# Reshaping a minibinder for a LuxR family regulator

The target is a LuxR family transcriptional regulator from the Burkholderia cepacia complex.

Target sequence: MKPQELNQFAVETMKFLSTILRTDKMLFYTVDRSADGPIFVPRDIDEDLLTSYMSSMRDVDPFNTERAWLSGSSVEVASKGAARVPYGERFMDFFGSYGFGEIVELFFRDAKRQLRGGLSIPLTHSQSKEEDVRRVVLDVANCHRFIEFNFVSQRLNASDADAEWYLNDFPLSKRETQIARLIADGRSNQEISEALCISLATVKSHLNNIFGKVQVTSRTALAAKILRQAVIR

Starting binder sequence: MTKEEIKEKLEELFAELPEKARELFRLVKEINRLRSEGGDQDEEAALYFQGLKVFLQTEEIDKQLDKYERMLAA

Predicted starting complex, target first:
Amino acid sequence: MKPQELNQFAVETMKFLSTILRTDKMLFYTVDRSADGPIFVPRDIDEDLLTSYMSSMRDVDPFNTERAWLSGSSVEVASKGAARVPYGERFMDFFGSYGFGEIVELFFRDAKRQLRGGLSIPLTHSQSKEEDVRRVVLDVANCHRFIEFNFVSQRLNASDADAEWYLNDFPLSKRETQIARLIADGRSNQEISEALCISLATVKSHLNNIFGKVQVTSRTALAAKILRQAVIR
Amino acid sequence: MTKEEIKEKLEELFAELPEKARELFRLVKEINRLRSEGGDQDEEAALYFQGLKVFLQTEEIDKQLDKYERMLAA
Repeated sequence: MKPQELNQFAVETMKFLSTILRTDKMLFYTVDRSADGPIFVPRDIDEDLLTSYMSSMRDVDPFNTERAWLSGSSVEVASKGAARVPYGERFMDFFGSYGFGEIVELFFRDAKRQLRGGLSIPLTHSQSKEEDVRRVVLDVANCHRFIEFNFVSQRLNASDADAEWYLNDFPLSKRETQIARLIADGRSNQEISEALCISLATVKSHLNNIFGKVQVTSRTALAAKILRQAVIR
Repeated sequence: MTKEEIKEKLEELFAELPEKARELFRLVKEINRLRSEGGDQDEEAALYFQGLKVFLQTEEIDKQLDKYERMLAA
């Protein structure tokens, strides 16, 4: 994803979440394993907090990029994470000095379960009662998978080499994979014939082979099985 | 439920899933298009909420598929 597109995605995601949650304070970040470190997109977060965090708190953050990578989690609560790491109290005290009693953390992973970004939602002391935190966790959990799906959906722009990852579990040839993708898109046999410059008879022959390999008996069942994997994965 | 009733429900769900999934991919593609073109923020927010709604509907269809597939296998 290009930097401008990433920044706009972050702004849109935080705007969406602000309409669901009672807080406007959020920090979106990305993980770039080959670049100059994570990129931060703040929403109503003090620059002093970000500067101080970067200068002194990364190592004691229970969910810094390395720890979040290893955790495999989708949603975490910072105070619970801090109880399990050295000097986690220092991290919580740091945020306490800015008026925050809790942080809800969201992690966005790709299809290979690699961490690609995250979102931090700091909660004020008045928003940090146990029942309030549970409500925030439930609200974000309801949309986490959709946000994650959206974040990794750059493959849906058909420019990514892994655009057909959801078909990799089936023993399809290269041509069969092309046809299966077009079926998932809702293309007719005539449209597939035209798109791939092959005869209708050849399309039908490939479909019969695909049906056997995927263990389905119809193009509707094929489309359902493919699209279930592409969305639910 | 009888096995025939379970099979009928599964056929309904298998017919419904592709339509919802295609709608979801269309919405996400339109959100991405508006993002790259710098489109209307209110239109984009409405698409985002619509996308969440359709996504949750797809997840519900999957839960029902899991339920009836397990009942049929029992």

All structures and binding outcomes here are computed predictions, and none comes from an experiment.

## The hydrophobic contacts of both binder helices

Q: What does Leu24Phe/Tyr48Asn do to the starting design, our first reference?

A: It is predicted to weaken binding. In the reference, binder Leu24 lies against target Phe146, Phe149 and Val231, while binder Tyr48 hydrogen-bonds to target Thr13 and touches Phe16 and Phe146. The variant cannot be placed reliably, so crowding at 24 and loss of the ring at 48 are only possible causes.

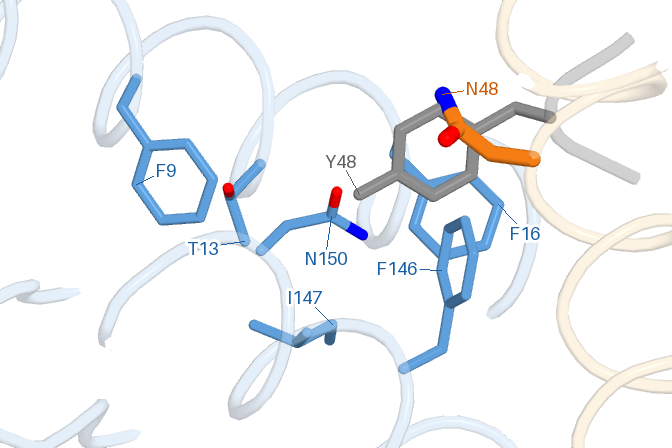
Tyr48Asn is shown with the old side chain gray, the new one orange and target residues, including Thr13, Phe16 and Phe146, blue. Dashes in these pictures mark polar contacts in a single prediction; the discussion ignores those that don't recur across predictions.

Q: How does Pro18Val, in helix 1, fare?

A: The modelled interface improves greatly, and this variant becomes the reference. Valine keeps proline's contacts with target Ala223 and Ala224 and adds Leu227. Binder Phe14 gains target Ala221, although binder Arg22 loses Leu227. Valine probably fits this nonpolar patch better, and it restores a backbone NH that may steady the helix.

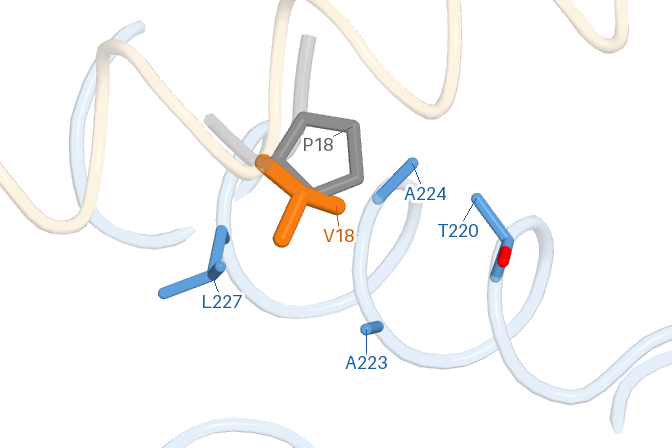
Pro18Val is shown with target Thr220, Ala223, Ala224 and Leu227.

Q: What follows from Phe55Met/Glu69Lys in helix 2?

A: This is a far poorer predicted binder. Binder Phe55 touches target Arg145, Phe146, Phe149 and Val231, whereas methionine meets Phe16, Cys143 and Phe146. Lysine forfeits Glu69's salt bridge to target Arg228. The binder also shifts, and its Arg22 loses a hydrogen bond to the backbone of target Ile183. Either change could be responsible.

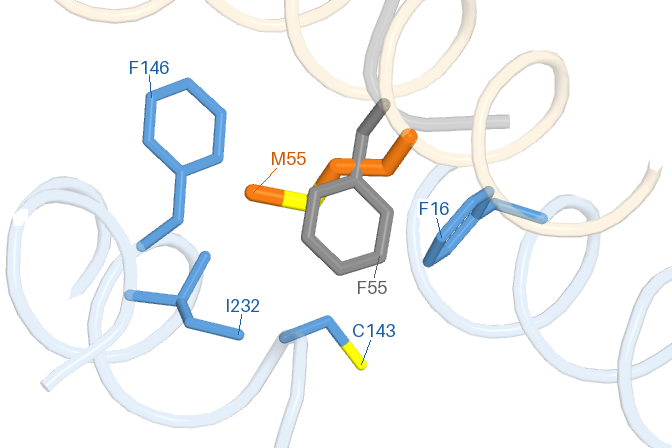
Phe55Met appears near target Phe16, Cys143 and Phe146, with the old binder overlaid on the new pose.

Q: What happens with Leu52Lys in helix 2?

A: The change is predicted to be harmful. Lysine touches the same target residues as leucine: Phe16, Cys143 and Phe146. The likely cost is holding a charge in a greasy site with no partner to offset it.

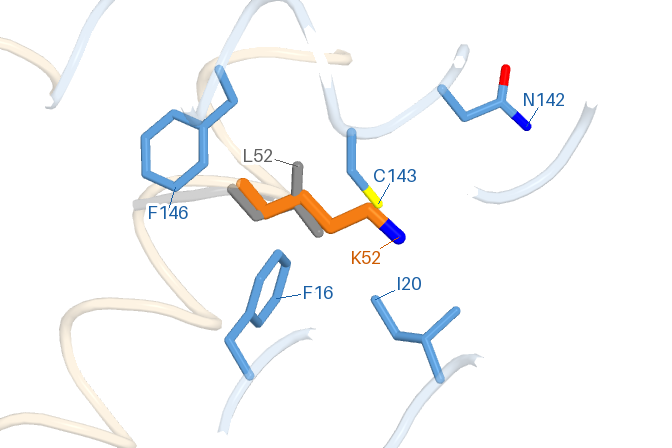
Leu52Lys is shown among target Phe16, Cys143 and Phe146.

## Around target Ser218 and Thr220

Q: Does Ala15Thr in helix 1 matter?

A: It is predicted to be harmless but brings no gain, so the reference stays. Both side chains only graze target Thr220, which suggests that this position contributes little.

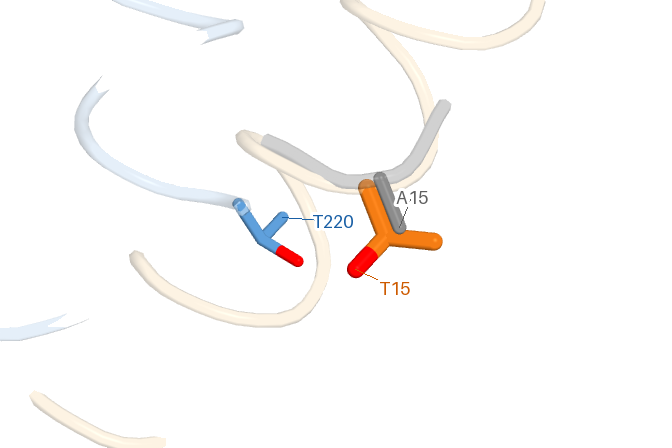
Ala15Thr is shown beside target Thr220.

Q: And Glu11Lys, one turn away?

A: The modelled interface deteriorates. Binder Glu11 hydrogen-bonds to target Ser218, in a loop, while lysine finds no lasting partner. A carboxylate can accept a hydrogen bond and a charged amine cannot, which may explain the loss.

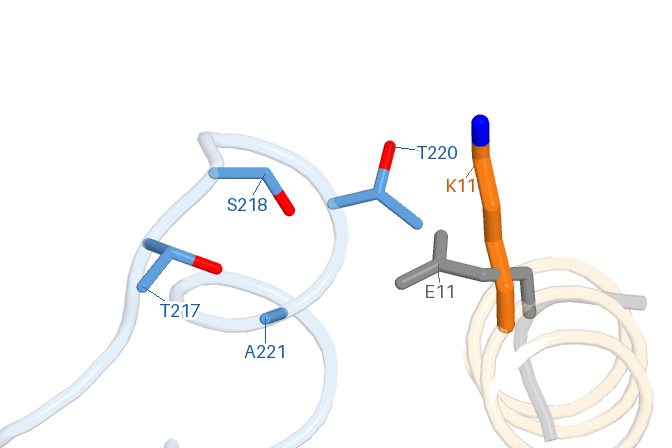
Glu11Lys is shown with target Thr217, Ser218, Thr220 and Ala221.

## The target's Leu227–Arg228 helix and aromatic patch

Q: What is the effect of Leu17Met/Leu65Tyr, one change in each helix?

A: The pair is predicted to weaken binding sharply. Both binder leucines rest against target Arg228, and Leu17 also meets target Ala224. No dependable pose emerges for the variant, and this step cannot separate the two changes.

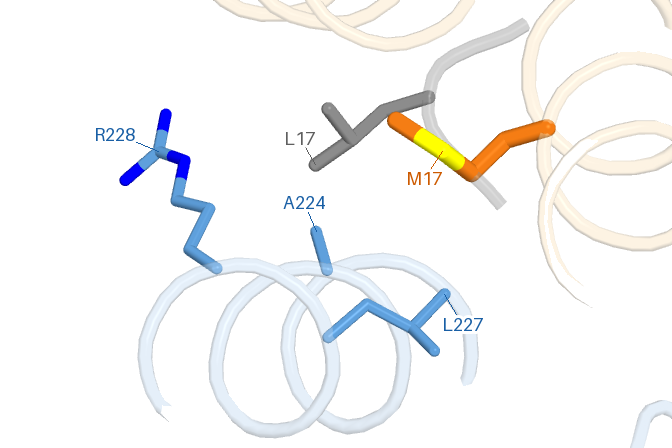
Leu17Met is shown with target Ala224, Leu227 and Arg228.

Q: How does Ala21Trp/Phe49Ile compare with the reference?

A: It is a much poorer predicted binder. The binder's small Ala21 sits against target Leu227, and its Phe49 covers target Phe16 and Thr19. Tryptophan may be too bulky, or isoleucine may cover less than the ring does, but the variant's placement is too uncertain to tell.

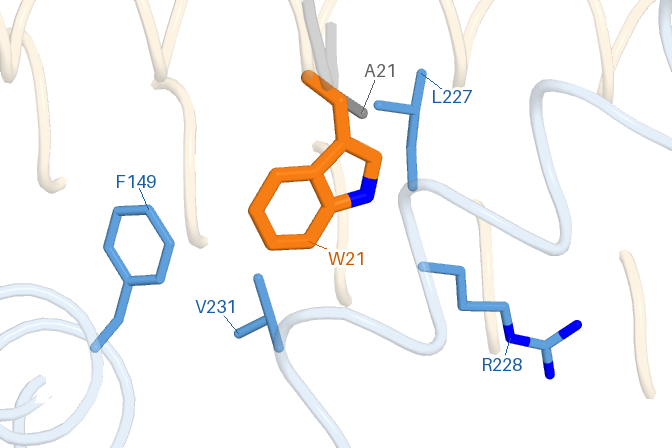
Ala21Trp is shown among target Phe149, Leu227, Arg228 and Val231.

Q: What about Ala21Glu alone?

A: This change is predicted to be very harmful. Glutamate still touches target Leu227 and even forms a salt bridge with Arg233, but binder Leu17 loses target Ala224. The bridge apparently cannot repay the cost of putting a longer, charged side chain against a nonpolar surface.

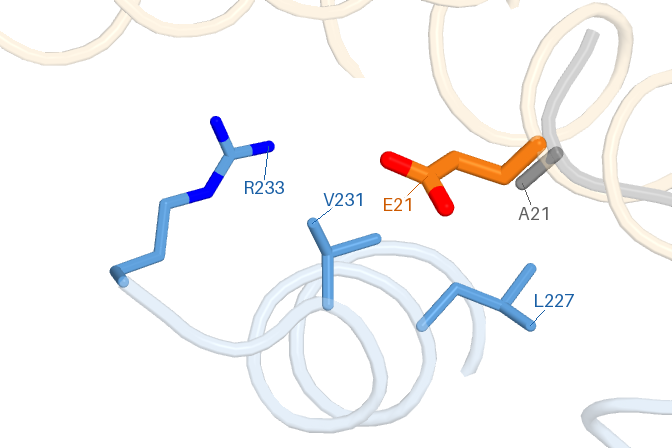
Ala21Glu is shown with target Leu227, Val231 and Arg233.

Q: Where does Tyr48Arg/Phe55Ser, in helix 2, lead?

A: The modelled interface deteriorates severely, leaving no trustworthy pose. The binder gives up Tyr48, which meets target Thr13 and Phe16, and Phe55, which spans target Arg145, Phe146, Phe149 and Val231. Charged or small polar side chains plausibly suit this aromatic patch poorly, though neither change is isolated.

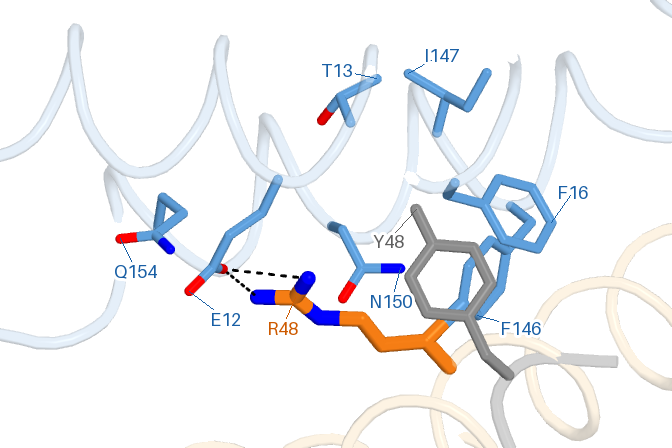
Tyr48Arg is shown near target Glu12, Thr13, Phe16 and Phe146.

Q: What does Leu65Tyr do by itself?

A: It is predicted to weaken binding greatly. Leucine lies against target Arg228, and the larger tyrosine may not fit there, although no reliable pose is available to confirm this. The change could account for the Leu17Met/Leu65Tyr result, leaving methionine's effect unknown.

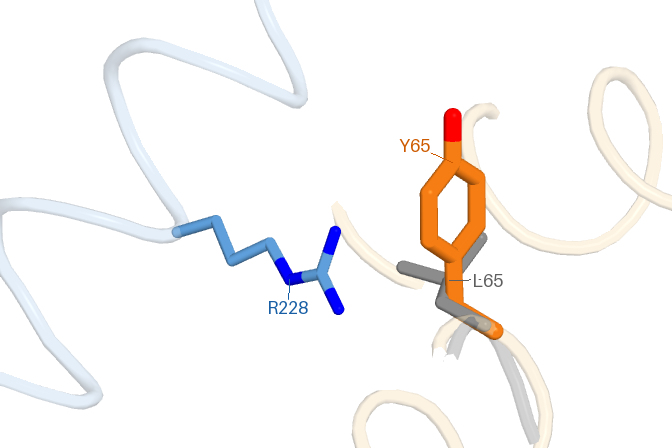
Leu65Tyr appears beside target Arg228, with the variant overlaid on the earlier design's pose.

Q: How does Glu69Arg, one turn further along, turn out?

A: The result is a far poorer predicted binder. The change replaces glutamate's salt bridge to target Arg228 with a like charge, and the variant has no well-defined placement. Repulsion is a reasonable inference, and it also fits the step containing Glu69Lys.

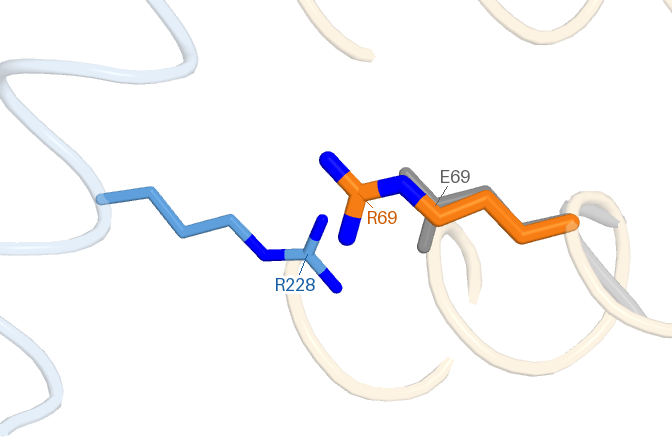
Glu69Arg appears beside target Arg228, with the variant overlaid on the earlier design's pose.

Q: What comes of Leu17Phe in helix 1?

A: It is predicted to strengthen binding and is carried into the reference. Leucine touches target Ala224 and Arg228, whereas phenylalanine keeps Arg228 and trades Ala224 for Leu227 and Ile232. The broad ring probably covers these large nonpolar side chains better. Elsewhere, binder Tyr48 gains contact with target Glu12.

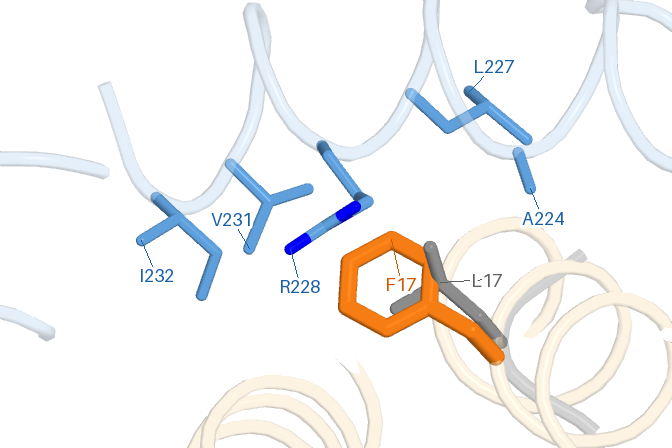
Leu17Phe is shown with target Ala224, Leu227, Arg228 and Ile232.

## Along binder helix 2

Q: How does Ala45Leu/Glu69Gln fare?

A: The pair is predicted to be helpful, and the variant becomes the reference. Binder Leu45 reaches target Phe16, where alanine has no steady contact. Binder Gln69 holds target Arg228 by a hydrogen bond in place of the salt bridge, and binder Tyr48 switches its hydrogen bond from target Thr13 to Glu12. Added nonpolar contact may contribute, but neither change can be credited alone.

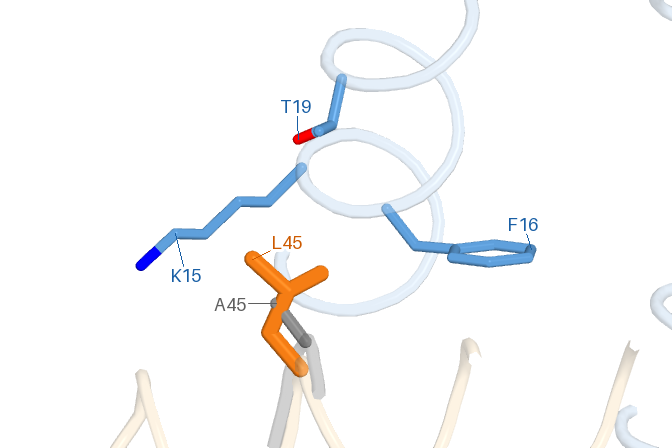
Ala45Leu is shown with target Lys15, Phe16 and Thr19.

Q: What does Phe55Ser/Glu59Met do?

A: The modelled interface deteriorates, so the reference stands. Serine loses the ring's contacts with target Arg145, Phe146, Phe149 and Val231. Methionine gives up Glu59's salt bridge to target Arg145 and merely brushes Asp139 and Asn142. Binder Asn32 and Tyr48 also lose their hydrogen bonds to target Gln154 and Glu12, respectively. Either change, or both, may matter.

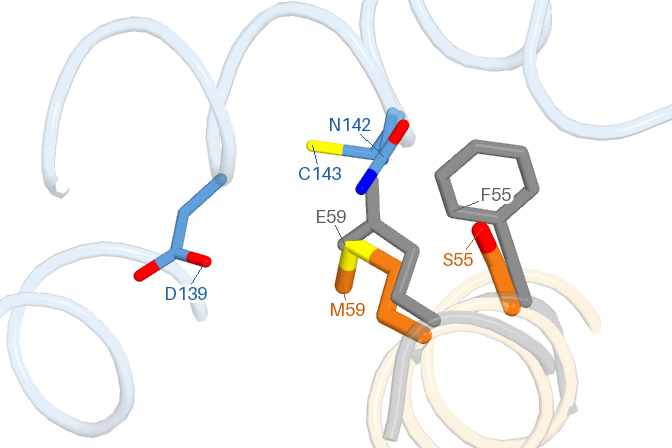
Phe55Ser/Glu59Met appears near target Asp139, Asn142 and Cys143, with the old binder overlaid on the new pose.

## The whole interface

The best design carries Leu17Phe/Pro18Val/Ala45Leu/Glu69Gln. It is a far better predicted binder than the start, with a confidently modelled interface.

Final binder sequence: MTKEEIKEKLEELFAEFVEKARELFRLVKEINRLRSEGGDQDEELALYFQGLKVFLQTEEIDKQLDKYQRMLAA

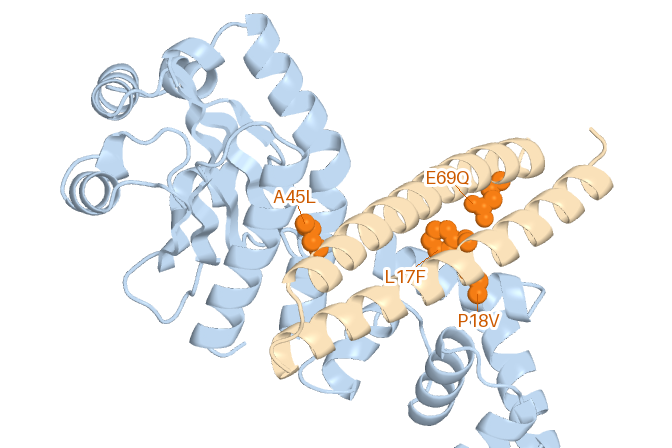
The final complex shows the target in pale blue, the binder in pale orange and side chains that differ from the start as orange spheres.

The predictions favor nonpolar coverage of two target surfaces. Along the target helix from Thr220 to Ile232, they favor binder Phe14, Phe17, Val18 and a small Ala21. Around target Phe16, Phe146 and Phe149, the best model uses binder leucines at 24, 45 and 52 and aromatic rings at 25, 48, 49 and 55, though most of these are not tested singly.

Polar partners complete the modelled fit. Binder Glu11 meets target Ser218, binder Arg22 the backbone of target Ile183 and Ala184, and binder Glu59 target Arg145. Target Arg228 is surrounded by binder Asp62, Leu65, Asp66 and a hydrogen-bond acceptor, glutamine or glutamate, at 69.

On the binder, the predictions argue against proline at 18, positive charge at 11, 52 or 69, glutamate at 21 and tyrosine at 65. Paired changes also caution against adding bulk at 21 or removing the rings at 48 and 55.